# Recognition of ribosomal protein uL10 by a helical minibinder

The site on the large ribosomal subunit protein uL10 of Pseudomonas aeruginosa posed a problem of mixed chemistry. Its helices, strands and loops presented leucine, valine and isoleucine side chains among charged groups and exposed backbone. A partner had to cover the nonpolar surface without stripping polar groups of water and leaving them unpaired.

Target sequence: MAIKLEDKKAIVAEVNEAAKAALSAVVADARGVTVGAMTGLRKEAREAGVYVKVVRNTLLKRAVEGTQFDVLNDVFKGPTLIAFSNEHPGAAARIFREFAKGQDKFEIKAAAFEGQFLAANQIDVLASLPTYDEAVSQLMSVIQGATSKLARTLAAIRDQKEAAAA

Starting minibinder: SRERREAHREVVPLALELSARRLGIDNPAELAYYRSVMARIFADLTADDIRQFSAAFRRALERDAQ

Modelled complex:
Amino acid sequence: MAIKLEDKKAIVAEVNEAAKAALSAVVADARGVTVGAMTGLRKEAREAGVYVKVVRNTLLKRAVEGTQFDVLNDVFKGPTLIAFSNEHPGAAARIFREFAKGQDKFEIKAAAFEGQFLAANQIDVLASLPTYDEAVSQLMSVIQGATSKLARTLAAIRDQKEAAAA
Amino acid sequence: SRERREAHREVVPLALELSARRLGIDNPAELAYYRSVMARIFADLTADDIRQFSAAFRRALERDAQ
């Protein structure tokens, strides 16, 4: 397929915008996965606020340049499925890990979070990250061991933020 | 304000060190995530509240070190 220069620029701009907004990225090879299975993956990703796109490696390298995700450059080989998690840093990793269990041809290649490269065998680190609310609860547990007064202050602030966000 | 930002720069490293010790966290990605959560939690607190947290965290770290 011949892609015009303007179309390539548009793809790079779109992916760069997604990368700048993202908390984490996961890289996969989805060659040989059926269109029906990919449609299900894209639907699940959309529902979880995860950006998903197949991008040529040269365009992807340009799109992530200067972002926290340029640590992934060495794994961008061939057509690459990239996922960016915008709301929860573990969302893409969990979705891709579960999808890979049912799809032999789907291969997770690497991930990145906070500028840290994660190899494919480290995907569970990202997938198991607590949600924001869970992390706040864990922090409250630690602080409560230090002083119950400060833990109550933190819990009140958390409840106030949850009410405002609702 | 500058006073609150200065206090914030003190409290987040202390909270992270205490949490890493007590939760057994040594993976850089997890530490970075917990740091980002802590920064968000403390962002809206007054400088006085933040300084009280810093003092409590310092005492807890000193107790844990003994």

All structures and binding effects described here came from computation rather than experiment. Each design was made from, and compared with, the best so far, called the baseline. The binder had 66 residues, so higher numbers always denote the target.

## A56W

A56, on binder helix 3, grazed the target's T147 and L150. Its mutation to tryptophan was predicted to be neutral and was not kept. The indole lay against I143, G145, A146 and L150, while binder Y33 lost a hydrogen bond to the Y132 backbone, so gains and losses may have cancelled.

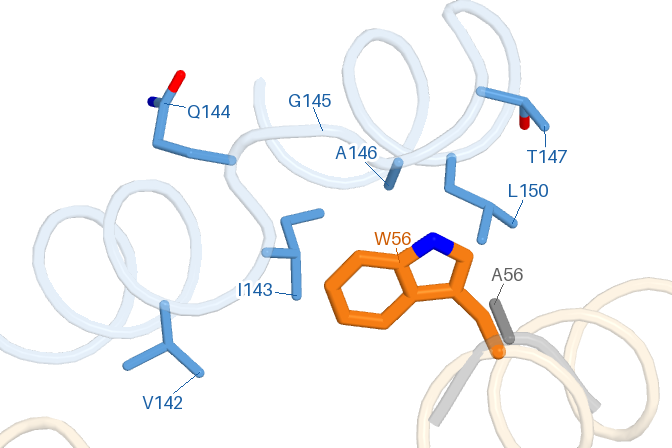
A56W near target I143, A146 and L150, with the old side chain gray, the new one orange and target residues blue. The close-ups each come from a single predicted structure, whose polar contacts are dashed; the text goes by what most predictions agree on, which may be fewer bonds.

## A32R, I50D and F53L

Binder A32 rested on target E114, I50 had no lasting target contact, and F53 lay against I143 and L150. Together the mutations were predicted to be neutral, and the baseline stood. R32 formed a salt bridge with E114, D50 stayed out of contact, and L53 exchanged I143 for L154. Opposing effects could have been hidden in the combination.

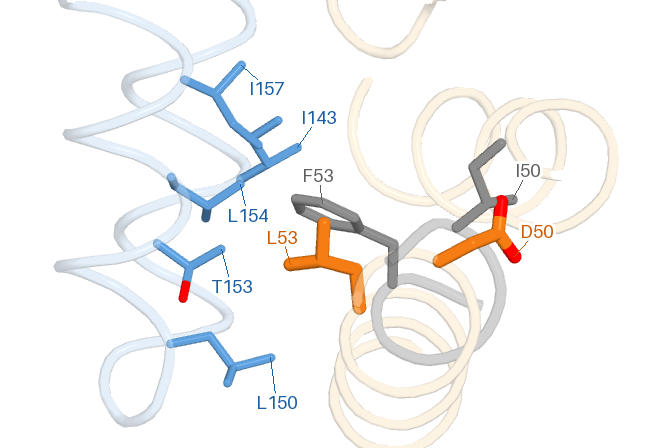
F53L and I50D with target I143, L150 and L154.

## Q52K

Q52, on helix 3, only brushed target L150. With lysine there, the design was slightly more likely to bind, by the model, and became the baseline. K52 made no steady target contact, although binder F57 gained one with A146. The contacts did not clearly explain the gain.

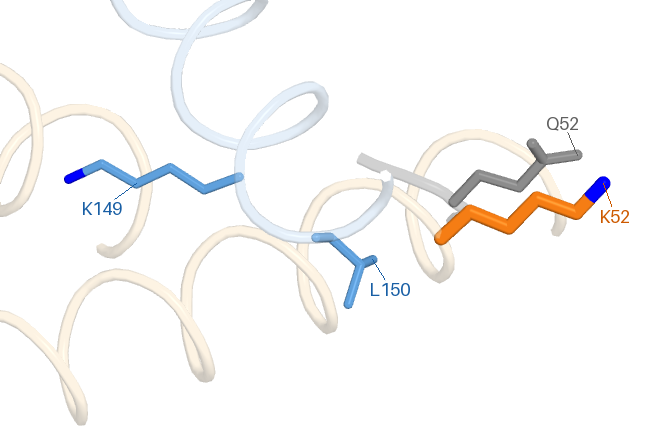
Q52K beside target K149 and L150.

## F42M

F42, on helix 2, made marginal contact with target I143. Methionine was predicted to be neutral and was not adopted. It reached I143 and L154 only lightly, suggesting that either nonpolar side chain could serve in this loose fit.

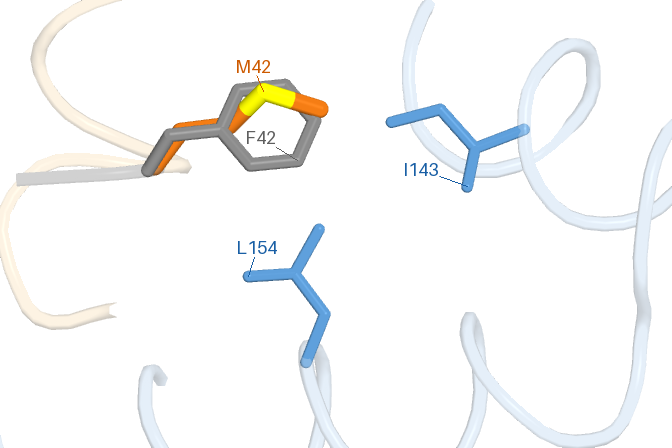
F42M near target I143 and L154, with the old binder laid onto the new pose.

## A32Y

Tyrosine replaced the small helix 2 alanine that sat against target E114. The mutation was predicted to be slightly deleterious, and alanine stayed. Y32 touched both E114 and Q116, but covering these polar groups with a ring may have cost more in lost hydration than it returned.

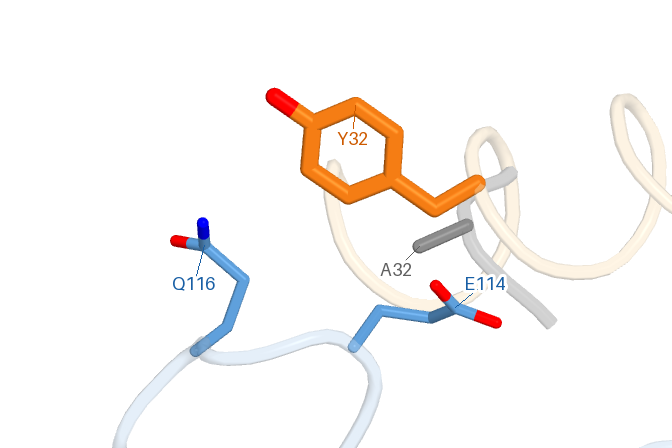
A32Y with target E114 and Q116.

## N27D

N27, in the loop before helix 2, leaned on target V125. By the model, aspartate left the design about as likely to bind, and it was set aside. D27 kept only a glancing contact with V125, which suggested that little depended on this packing.

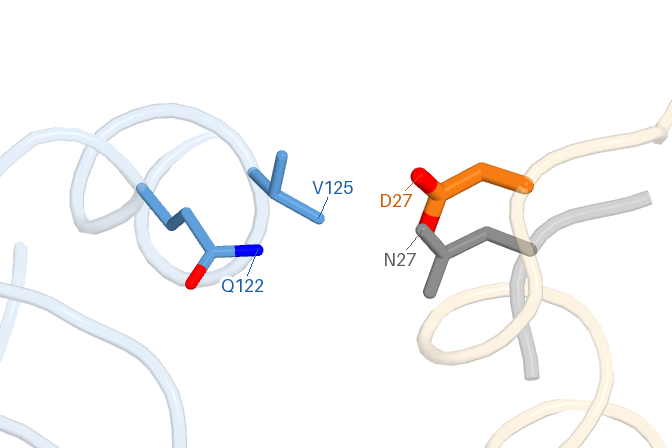
N27D near target Q122 and V125.

## S36R, M38L and R40D

Along helix 2, S36 skimmed target E114, M38 lay on L139, and R40 rested against Y132. The combined mutations were predicted to be beneficial and were all carried forward.

R36 formed a salt bridge with E114, and L38 preserved the contact with L139. D40 hydrogen-bonded to Y132 and, through its backbone, to K161. Farther along, binder D44, L45 and F53 gained contacts with Q160, I157 and T153, respectively. Better charge matching and broader coverage were plausible causes, but no single mutation could be credited.

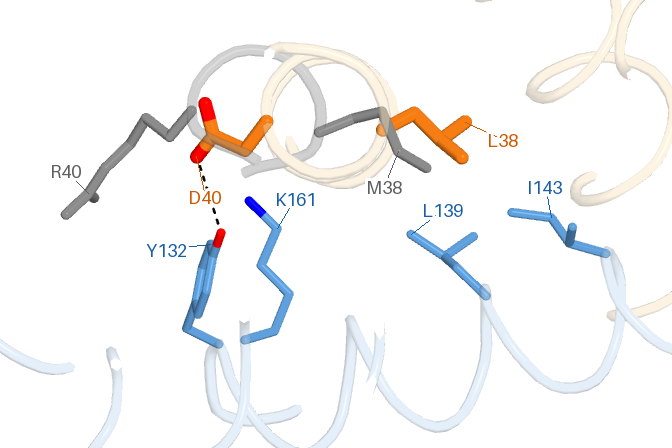
M38L and R40D with target Y132, L139, I143 and K161.

## A29V

A29, near the start of helix 2, scarcely reached the target's F113, E114 and Q116. Valine made the design more likely to bind, by the model, and entered the baseline.

V29 nestled among F113, L118, V125 and L126, and nearby binder Y33 gained a hydrogen bond to H88. The branched side chain probably filled a hydrophobic recess that a methyl group had left partly empty. The gain came despite the loss of hydrogen bonds to Q160 and K161.

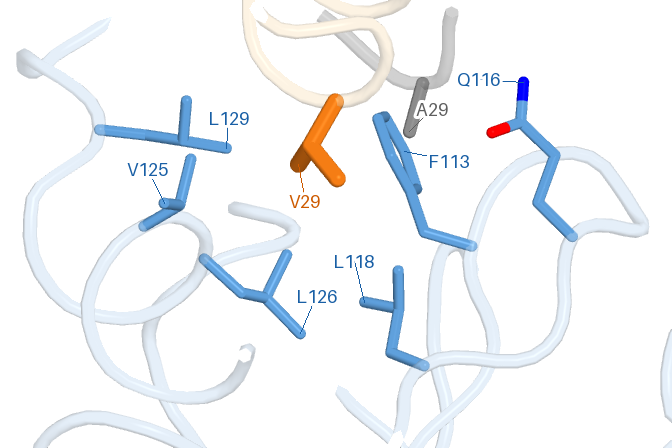
A29V among target F113, L118, V125 and L126.

## L23W, Y33N and R36K

Binder L23, on helix 1, lay against target V142, and R36 paired with E114. Y33 was surrounded by P89, F113, L129, P130 and A135, and hydrogen-bonded to H88 and the backbone of P130, T131 and Y132. This design was predicted to be strongly deleterious and was dropped.

The model could not place the binder reliably, so no new contacts could be read. Losing Y33 was the likeliest cause, since asparagine lacks both its ring and its reach. Crowding by W23 or an effect of K36 could not be excluded.

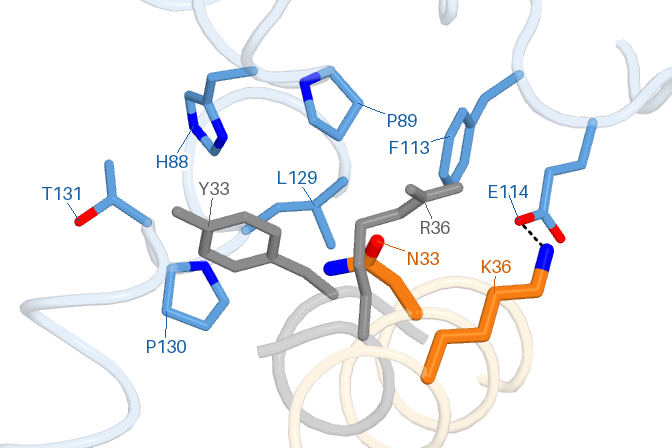
Y33N and R36K with target H88, P89, F113, E114 and P130.

## D40M

In the baseline, D40 now made only faint contact with target Y132 and R158. The prediction for methionine was neutral, so aspartate remained. M40 settled against Y132, but the salt bridge from R36 to E114 and the contact of F42 with I143 disappeared, perhaps offsetting the added packing.

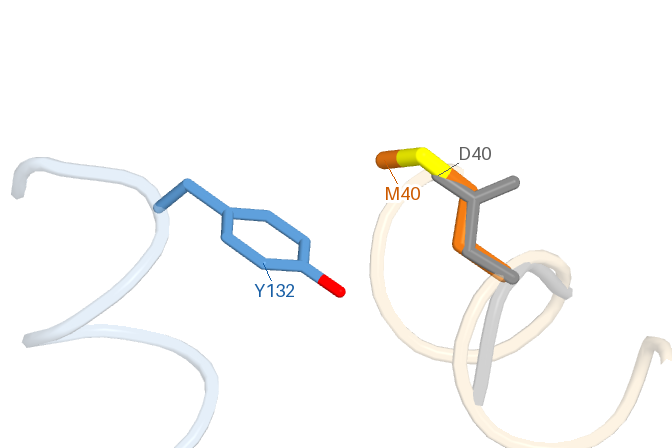
D40M beside target Y132.

## A56D

A56 by now rested on target T147. Aspartate here was predicted to be neutral and was not retained. D56 added a hydrogen bond to T147, while binder L18 and I41 lost some nonpolar contacts. A surface hydrogen bond often just replaces one to water, which may have applied here.

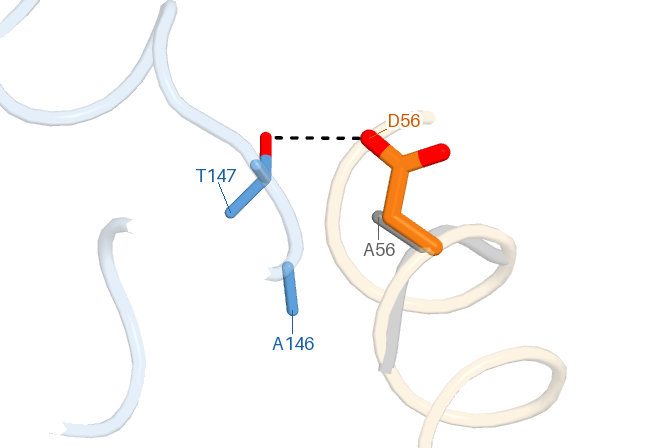
A56D with target A146 and T147.

## E30R

E30, on helix 2, lay against target V125. Reversing its charge made binding neither more nor less likely, by the model, and the baseline was unchanged. R30 also lay against V125, so the contact probably relied on the methylene groups common to both residues.

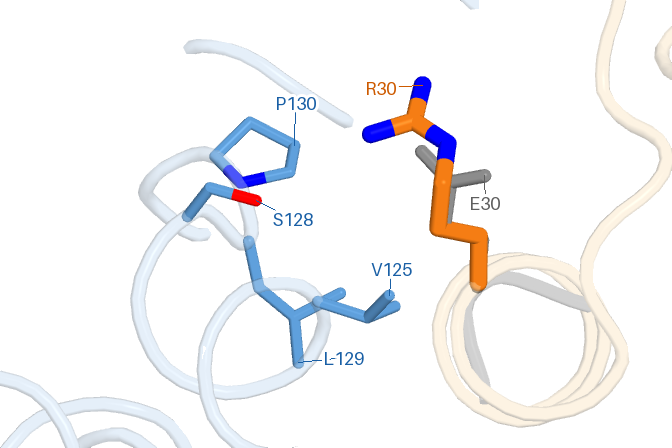
E30R near target V125, S128, L129 and P130.

## R36V

R36 held a salt bridge with target E114. Its mutation to valine was predicted to be slightly beneficial and was kept. V36 sat against E114, and the backbone of binder P28 gained a hydrogen bond to Q116, although that bond had also appeared in neutral designs. The ion pair seemed dispensable, possibly because ordering and dehydrating an arginine consumed what it provided.

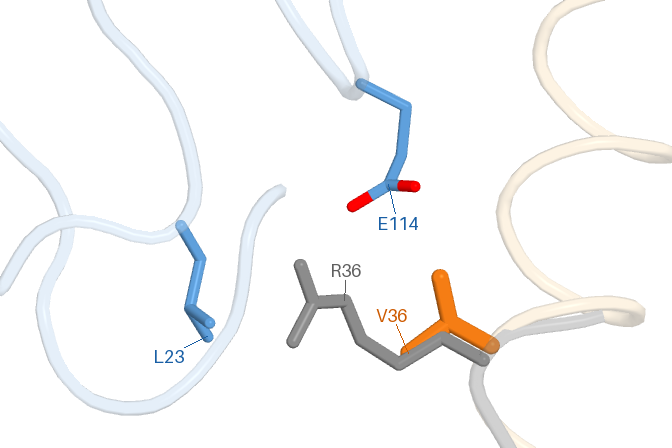
R36V with the target's L23 and E114.

## L45V

L45, in the loop after helix 2, contacted target L154. Shortening it to valine was predicted to be neutral, and leucine stayed. V45 only grazed L154 and I157, implying that close packing mattered little at this position.

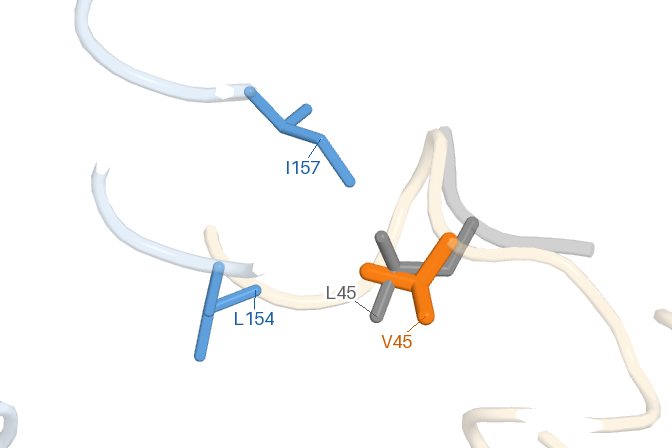
L45V near target L154 and I157.

## N27D, E30Q and F53L

N27 leaned on target V125, E30 brushed V125 and L129, and F53 spanned I143, T147, L150 and L154. With all three mutated, the design was about as likely to bind, by the model, and was not carried forward. D27 and Q30 kept their predecessors' contacts, whereas L53 reached only L150 and T153. New contacts from binder D40 and I41 to K161 may have compensated.

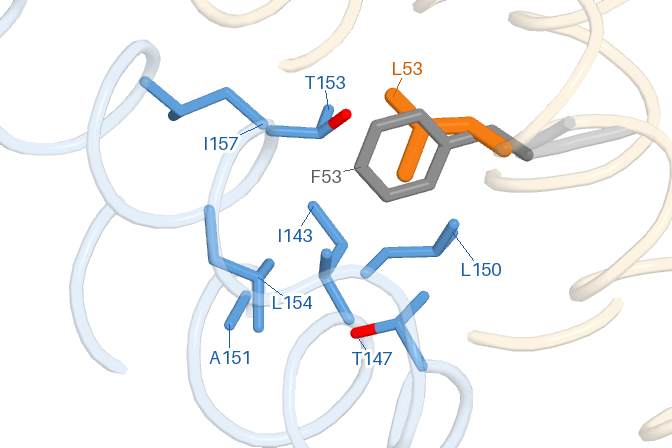
F53L among target I143, T147, L150, T153 and L154.

## The resulting design

The best design overall was the baseline established by R36V. Relative to the start it carried A29V, S36V, M38L, R40D and Q52K, and by the model it was far more likely to bind.

Final sequence: SRERREAHREVVPLALELSARRLGIDNPVELAYYRVVLADIFADLTADDIRKFSAAFRRALERDAQ

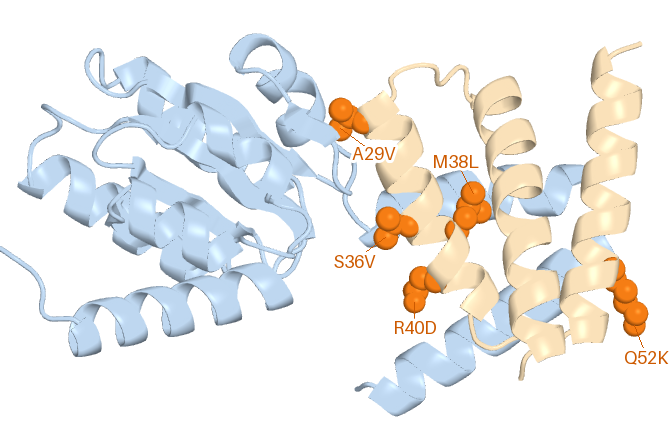
The whole final complex, with the target pale blue, the binder pale orange and side chains that differ from the start as orange spheres.

## What the predictions favored

The predictions favored an interface carried by binder helix 2. Position 29 suited a compact hydrophobic residue facing target L118, V125 and L126. Position 33 held a tyrosine that combined ring packing with hydrogen bonds to the target backbone around P130. Binder Y34, V37, L38 and I41 covered the nonpolar stretch of A135, V136 and L139, while helix 1 met V142 and helix 3 met I143 and L150, although most of these contacts were not tested singly.

Near target E114, modest side chains were slightly preferred: alanine over tyrosine at binder position 32, and valine over arginine at 36. Lysine had a small, unexplained advantage at 52. Positions 27, 30, 40, 42, 45 and 56 tolerated the single mutations tried, and extra bulk or polar bonds there brought no predicted benefit. Above all, the predictions argued against combining a short polar residue at 33 with tryptophan at 23 and lysine at 36, with the loss of tyrosine the most probable hazard.